A tryptophan on a helical face, with glutamates on nearby turns and small alanines on another helix, was the landmark of this site. The target was a MafI family immunity protein from Actinomycetes, and the binder was a nanobody. Every structure and effect described here came from a structural model, so each is a likely but unverified prediction.

Target sequence: MEPDYFMWVAAELRELASRLRGRLSDSAERLVEEYVSVNELGLALESLVDALAEAEQPVSADERATMLALANPMGLQDEVTRALAFCPLP

Starting nanobody: QVQLVETGGGLVQAGGSLRLSCAASGNIGIIPRMGWYRQAPGKQRELVAAISLRGVTFYADSVQGRFTISRDNAKNAVYLQMNSLTPEDTAVYFCNAVALDVDDENTVDDYWGQGTQVTVSS

Predicted structure:
């Protein structure tokens, strides 16, 4: 049961990274996938939002809500919120 | 506040089908995740299926291939088509939504329905 939930979180993170293609550098995309592949889902999410924030990439309201929903069970709400403060709405 | 109302439960013979529906109402923000959990007597609540805003689906191994989750984002509704039911599927099924707080755009909360009974007789 616990593994099932984390497998779903991993799938959502991969889908999100795919949607963000073009807003993430190739190295950021690889880093996120590397973290997902070793089940470091918190680091994957942090790396993803940090990359967006560093580049000040636009992030839609739907994408923000998705990132926050992923962050909540991992205790990363504050980290994601701080990163998203650097990202404009499209 | 977000309120979830489940419908579609009931009594069905083994091998039969049921379709559960759940609609979110109230002061609704964005809902990045909706899903179905179930709880059989004496057991812990378990995740059955989930679906993201963009359609990424998850199924527990015990229901894979028999159940299908879908959502209608315009109606803030989620559905669970349950086919090839067995007595082991007997449980109270709960609708779940993770929704953005309308007063705090940086907070999501879990919301739960009151549950609908599904009973599968042999």
């Amino acid at each position: 049961m616990e593994p099932d939930y984390f497998m779903w979180v991993a799938a959502e993170l991969r889908e999100l990274a795919s949607r963000l293609r073009g807003r993430l550098s190739d190295s950021a995309e690889r880093l996120v996938e590397e973290y997902v592949s070793v089940n470091e889902l918190g680091l994957a999410l942090e790396s993803l939002v940090d990359a967006l924030a560093e580049a000040e990439q636009p992030v839609s309201a739907d994408e923000r809500a998705t990132m926050l929903a992923l962050a909540n069970p991992m205790g990363l709400q504050d980290e994601v919120t701080r990163a998203l403060a650097f990202c404009p709405l499209p | 506040q977000v309120q979830l109302v489940e419908t579609g439960g009931g009594l069905v013979q083994a091998g039969g089908s049921l379709r559960l529906s759940c609609a979110a109402s109230g002061n609704i923000g964005i809902i990045p995740r909706m899903g179905w959990y179930r709880q059989a007597p004496g057991k812990q609540r378990e995740l059955v299926a989930a679906i993201s805003l963009r359609g990424v689906t998850f199924y527990a191994d015990s229901v894979q291939g028999r159940f299908t989750i879908s959502r209608d984002n315009a109606k803030n509704a989620v559905y669970l088509q349950m086919n090839s039911l067995t007595p082991e599927d007997t449980a109270v099924y709960f609708c779940n939504a993770v929704a953005l707080d309308v007063d705090d755009e940086n907070t999501v909360d879990d919301y739960w329905g009151q549950g609908t009974q599904v009973t599968v007789s042999s």

Residues are numbered sequentially along each chain, not by an antibody scheme. At the start, the nanobody's A50, F58 and R33 lay against target W8, and R33 also hydrogen-bonded to target Y5. In CDR2, S52 hydrogen-bonded to target E12, while R54 formed a salt bridge with target E15 close to the like charge of target R19. CDR1 and CDR3 covered the target's A61, A65, L68 and A69. Every swap below was in the nanobody, and each variant was built on and compared with the incumbent, the best design so far.

S52R+R54S+V56I was predicted to weaken binding sharply. These CDR2 swaps removed the serine that bonded to target E12 and the arginine paired with E15, and enlarged the side chain over A11. The model could not place the variant reliably, so no single swap could be blamed.

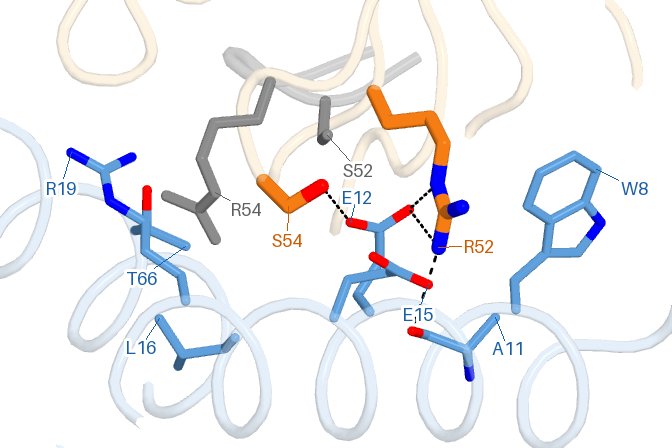
R54S and S52R near target W8, E12, E15 and R19, with old side chains in gray, new ones in orange and target residues in blue. In every panel, a dashed line is a polar contact in that particular model; only those that persist from model to model count as bonds in the text.

S52R+R54S+T107S also brought a large predicted weakening. V56 stayed this time, and the third swap trimmed a CDR3 threonine that only grazed target L68. Again no dependable complex emerged. The shared CDR2 pair was the natural suspect on this background, though it had not been tested by itself.

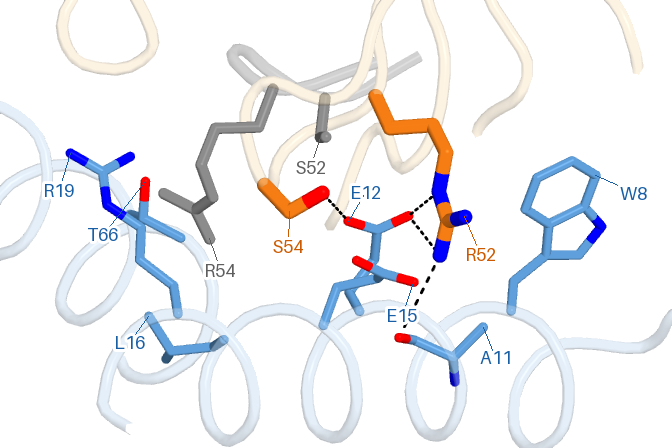
R54S and S52R beside target W8, E12, E15 and R19.

P32A+R33I+V56I was predicted to strengthen binding and became the incumbent. In CDR1, A32 kept proline's contact with target A65 but not A69, while I33 gave up the hydrogen bond to Y5 and lay against W8 and A69. I56 added W8 and E12 to valine's contacts with A11 and E15, and made a backbone hydrogen bond to W8. Nanobody L100 also settled against target A61, R64 and A65, although a few contacts elsewhere were lost. Better nonpolar cover of the tryptophan was a plausible cause, but the three swaps shared the credit.

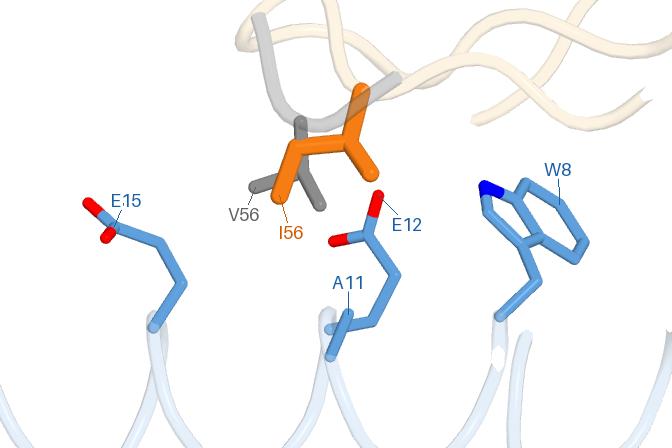
V56I with target W8, A11, E12 and E15.

With R54Y+V108W, predicted binding weakened. Y54 traded the salt bridge to target E15 for contact with E15, L16, R19 and T66, and W108 in CDR3 reached N72 as well as L68. The broader contact did not explain the loss, and either bulky ring could have been responsible.

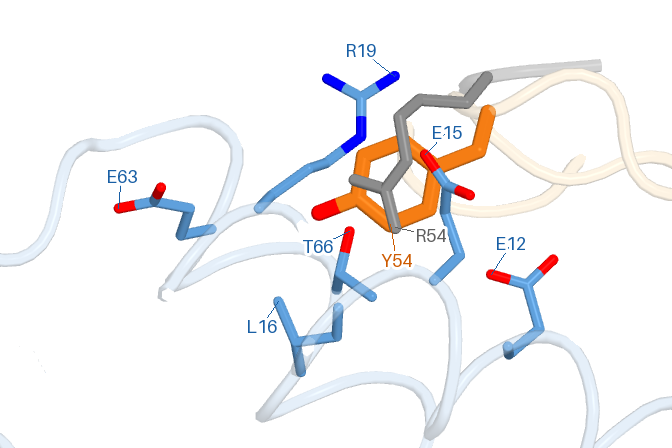
R54Y among target E15, L16, R19 and T66.

L53M+L100D was expected to weaken binding greatly. L53 in CDR2 had rested against target D62, and L100 in CDR3 against A61, R64 and A65. The new arrangement was too uncertain to read. Burying a carboxylate against two alanines may have been costly even with an arginine nearby, but the methionine's part was unknown.

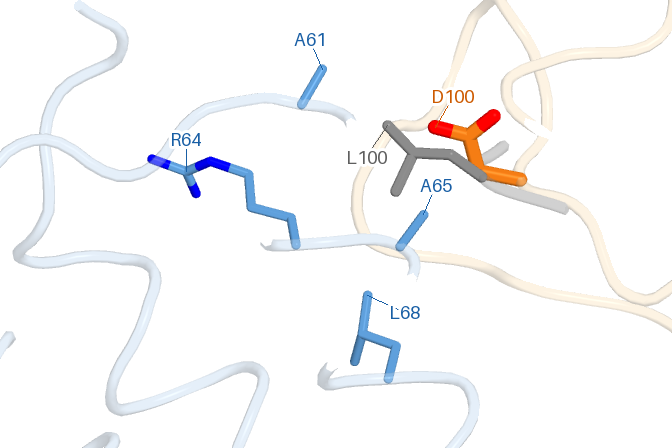
L100D near target A61, R64, A65 and L68.

L53P alone caused a steep fall in predicted binding. The leucine's contact with target D62 disappeared, and proline only brushed T66. Proline has a short reach and restricts the backbone, so it may have both left a gap and distorted CDR2.

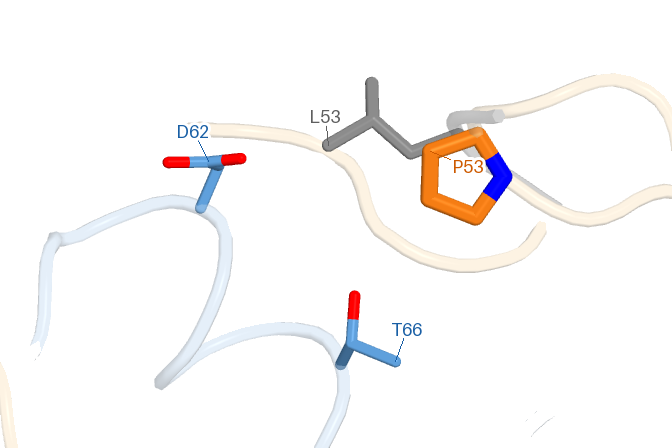
L53P beside target D62 and T66.

S52A left predicted binding essentially unchanged, and the incumbent stayed. Alanine still touched target E12 but could not hydrogen-bond to it, and nanobody R54 lost some contact with E15. The serine's bond therefore seemed to be worth little, as is common for polar groups that water can satisfy equally well.

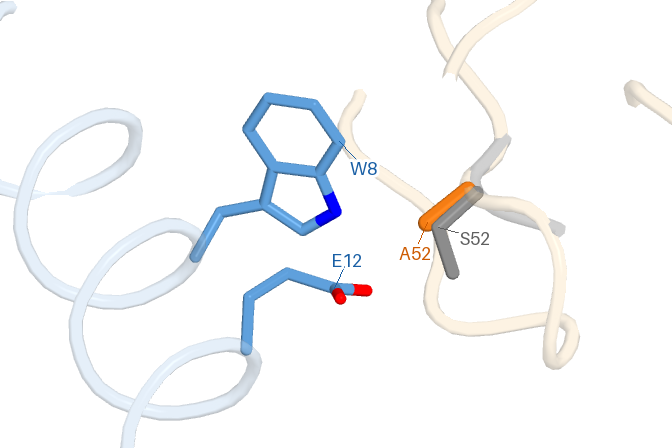
S52A next to target W8 and E12.

S52H+L53G+F58S was predicted to weaken binding severely. It put a ring beside target E12, deleted the side chain against D62, and replaced the phenylalanine covering D4, Y5 and W8 with a small polar residue. No credible pose remained. Stripping two hydrophobic side chains from CDR2 was a likely cause.

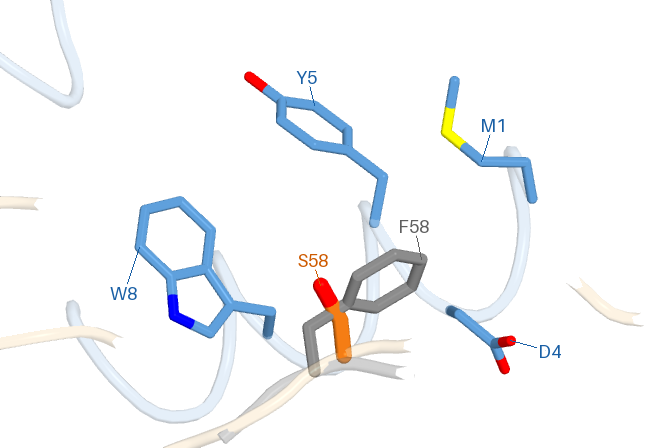
F58S with target M1, D4, Y5 and W8.

For I56K+L100Y+N106T, the model predicted much weaker binding. I56 had lain across target W8, A11, E12 and E15, L100 had covered the alanine patch, and N106 in CDR3 had hydrogen-bonded to R64 and, through a backbone bond, to T81. Lysine might have suited the glutamates, but it was a poor substitute for a branched hydrophobe. Without a trustworthy structure, the three effects could not be separated.

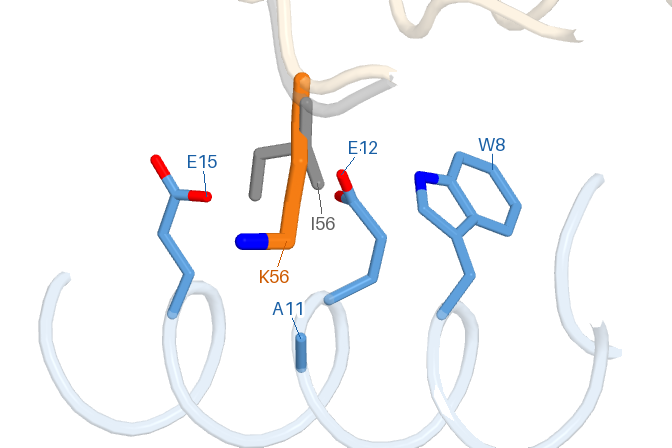
I56K near target W8, A11, E12 and E15.

A32T+R54S weakened predicted binding by a wide margin. T32 touched target A69 instead of A65, and S54 hydrogen-bonded to E12 in place of arginine's salt bridge to E15. The whole pose shifted, taking nanobody I33 and V98 off target A69 and F58 off Y5. A branched residue at 32 may have crowded the helix, although R54S could also have contributed.

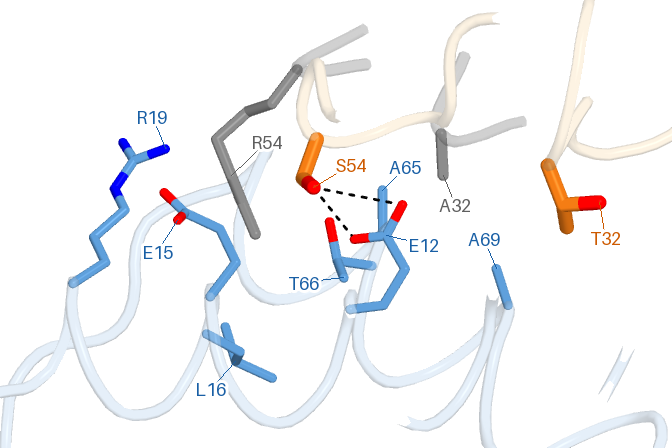
R54S and A32T with target E12, E15, R19, A65 and A69.

T107S+V108W was predicted to make binding far weaker. Both CDR3 residues had faced target L68, the valine closely and the threonine marginally, and the variant could not be docked convincingly. Both variants carrying W108 had lost ground, suggesting that the indole was too large here, though it was never tested alone.

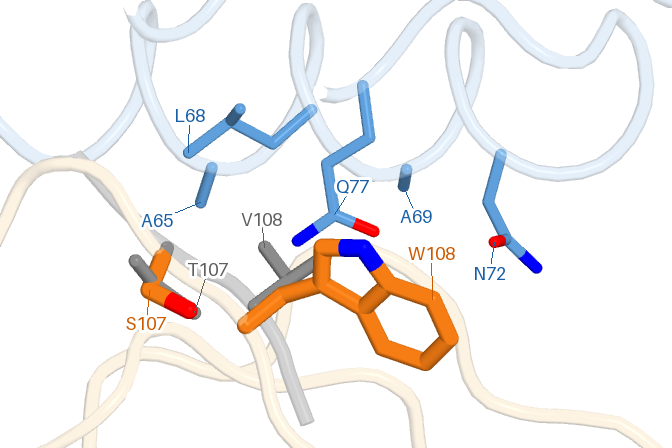
V108W and T107S near target L68, N72 and Q77.

S52Y made no appreciable difference to predicted binding and was not kept. Tyrosine lost the hydrogen bond to target E12 but lay against W8, E12 and L70. Nanobody I30 regained target A65, while nanobody E105 left target R64. Position 52 apparently had room for a large side chain, but filling it was not enough.

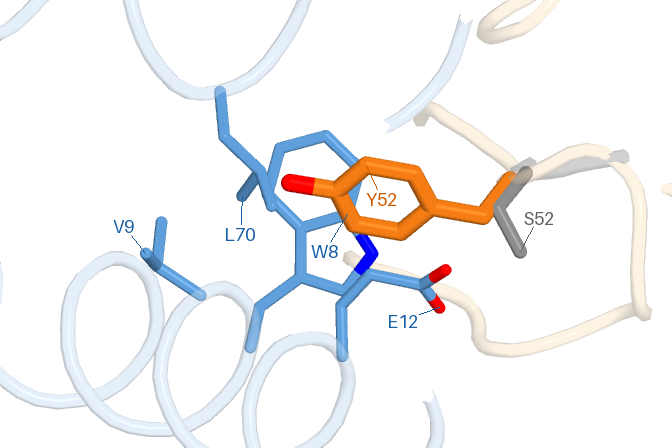
S52Y among target W8, V9, E12 and L70.

Predicted binding also held steady with R54K+T107D, leaving the incumbent in place. K54 stayed against target E15 and uncomfortably near R19, but made no salt bridge. D107, like threonine, hardly reached L68. Unless the swaps offset each other, the salt bridge had contributed little.

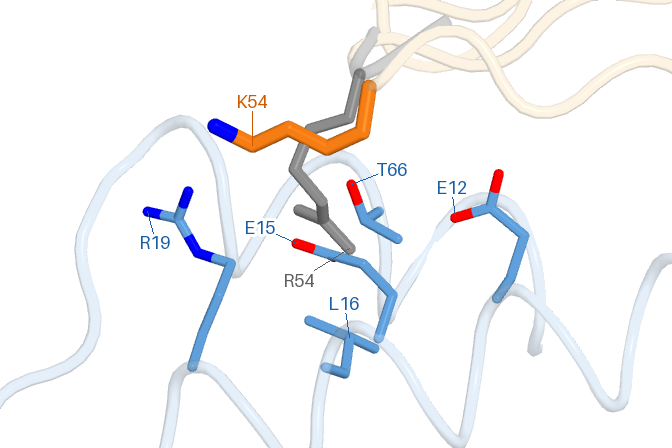
R54K beside target E12, E15 and R19.

F58L was predicted to strengthen binding, and it was carried forward. Leucine touched the same target residues as phenylalanine, D4, Y5 and W8, so the contacts alone did not explain the gain. A smaller, flexible hydrophobe may have fitted against the tryptophan more comfortably than a rigid ring.

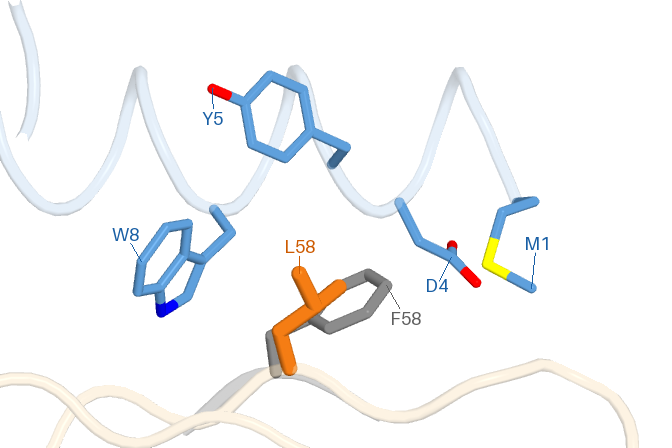
F58L with target M1, D4, Y5 and W8.

S52K+V108H led to a large predicted weakening. Lysine replaced the serine at target E12, and a polar ring replaced the valine against L68. The model found no reliable binding mode. Since position 52 had tolerated both alanine and tyrosine, suspicion leaned toward H108, without clearing the lysine.

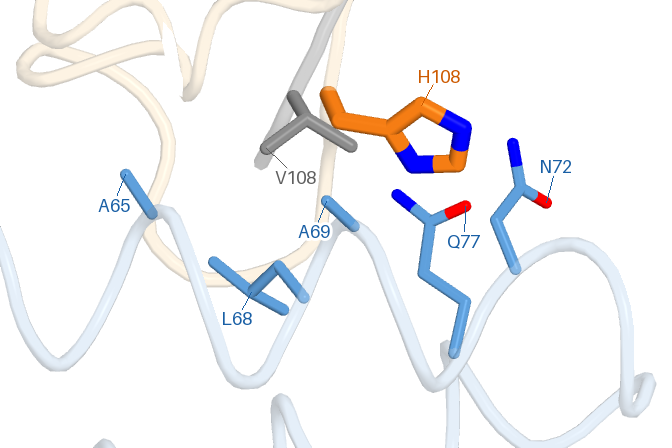
V108H, laid onto the earlier design's pose, near target L68, A69 and N72.

I56T+Y59P+V108P was likewise expected to weaken binding drastically. Threonine brought a hydroxyl to the position covering target W8 and A11. The prolines replaced a CDR2 tyrosine that skimmed D4 and the CDR3 valine against L68. The complex was left ill defined, perhaps through both lost nonpolar contact and backbone strain.

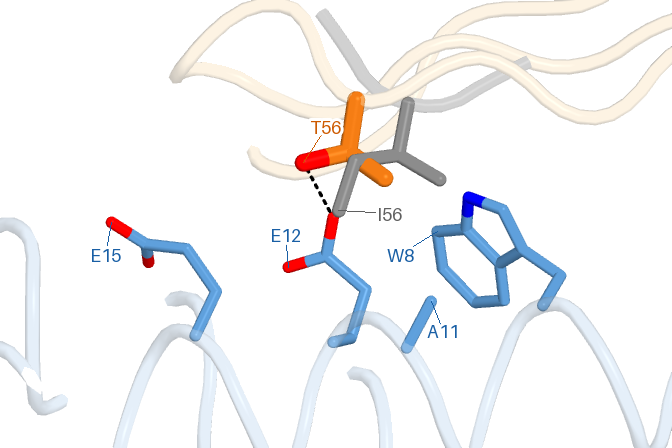
I56T beside target W8, A11, E12 and E15.

S52R+R54S was predicted to strengthen binding and became the new incumbent. R52 lay along target W8 and E12, while S54 took over the hydrogen bond to E12 and touched E15. R54's salt bridge, by then with target D62, was gone, but so was its like-charge approach to R19. Nanobody N106 gained a backbone hydrogen bond to target Q77 and V108 reached N72, while I33 and V98 left A69.

Arginine can lie flat against an indole, so moving the positive charge toward W8 and away from R19 made chemical sense. Yet the same pair had fared badly in two variants that still carried P32, R33 and F58. Its value seemed to depend on its neighbors, possibly because R33 had already put a positive charge beside the tryptophan.

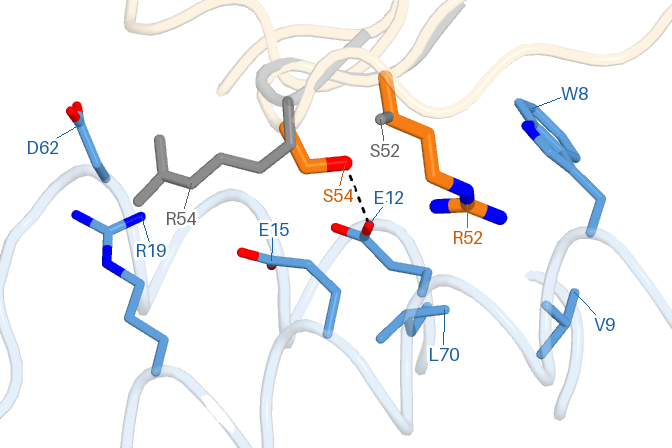
R54S and S52R with target W8, E12, E15, R19 and D62.

L53F+I56V was predicted to weaken binding substantially. It placed a rigid ring where leucine met target D62 and shortened the side chain over A11 and E15. No pose could be trusted. Valine had been compatible with the starting complex, which hinted at F53 as the greater problem, though the background had changed.

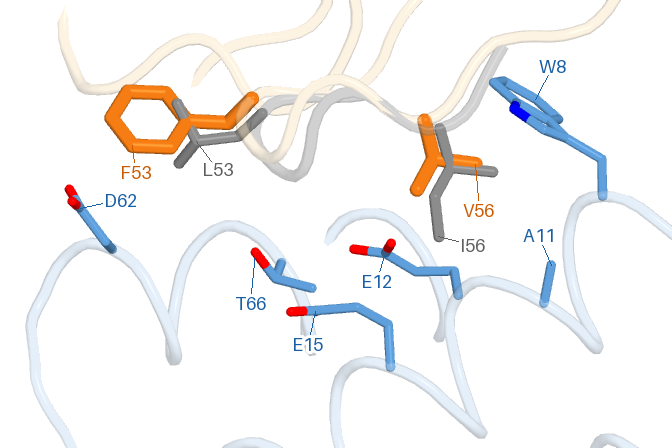
I56V and L53F, laid onto the earlier design's pose, near target W8, A11, E15 and D62.

L58A, by itself, greatly weakened predicted binding. Leucine had covered target D4 and W8, and with only a methyl group there the model no longer settled on a complex. Together with F58L, this suggested that position 58 needed enough nonpolar bulk to reach the tryptophan, but no aromatic ring.

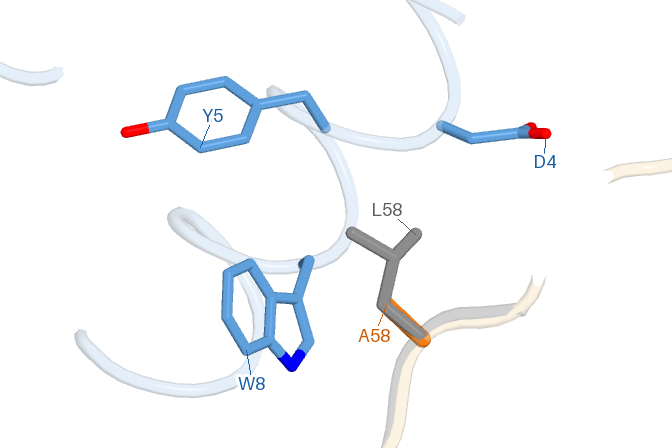
L58A, laid onto the earlier design's pose, beside target D4, Y5 and W8.

The best design overall was P32A+R33I+S52R+R54S+V56I+F58L. It had a confidently modelled interface and was predicted to bind much more strongly than the starting nanobody.

Final nanobody: QVQLVETGGGLVQAGGSLRLSCAASGNIGIIAIMGWYRQAPGKQRELVAAIRLSGITLYADSVQGRFTISRDNAKNAVYLQMNSLTPEDTAVYFCNAVALDVDDENTVDDYWGQGTQVTVSS

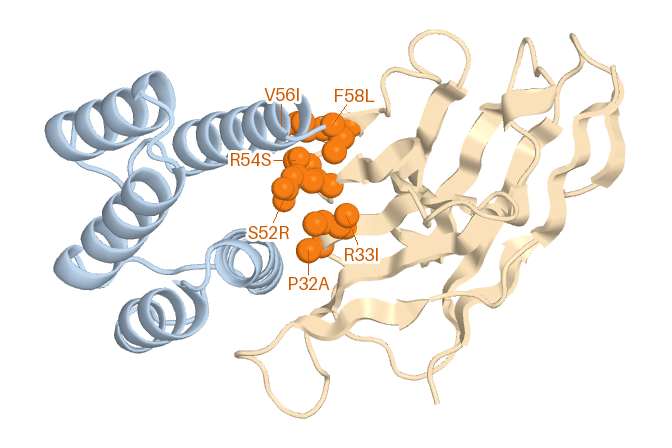
The whole final complex, with the target in pale blue, the nanobody in pale orange and the side chains that differ from the start as orange spheres.

Above all, the predictions favored enclosing target W8, with nanobody I33, A50 and L58 against it and I56 making a backbone hydrogen bond to it while covering A11. The clearest single-position preference was leucine at 58, over both phenylalanine and alanine. With those neighbors in place, the model preferred arginine at 52, along target W8 and E12, paired with serine at 54, which bonded to E12 and put no charge near R19. On the other helix, the favored design kept compact nonpolar side chains: A32 and L100 at target A65, L53 at D62, and V108 at L68 and N72.

The predictions argued against proline at 53 and alanine at 58. Less certainly, because the swaps came in groups, they disfavored polar or charged residues at 56, 58 and 100, threonine at 32, and rings at 53, 54 and 108. Individual polar bonds, including those of the original R33, S52 and R54, proved more expendable in the model than a close nonpolar fit around the tryptophan.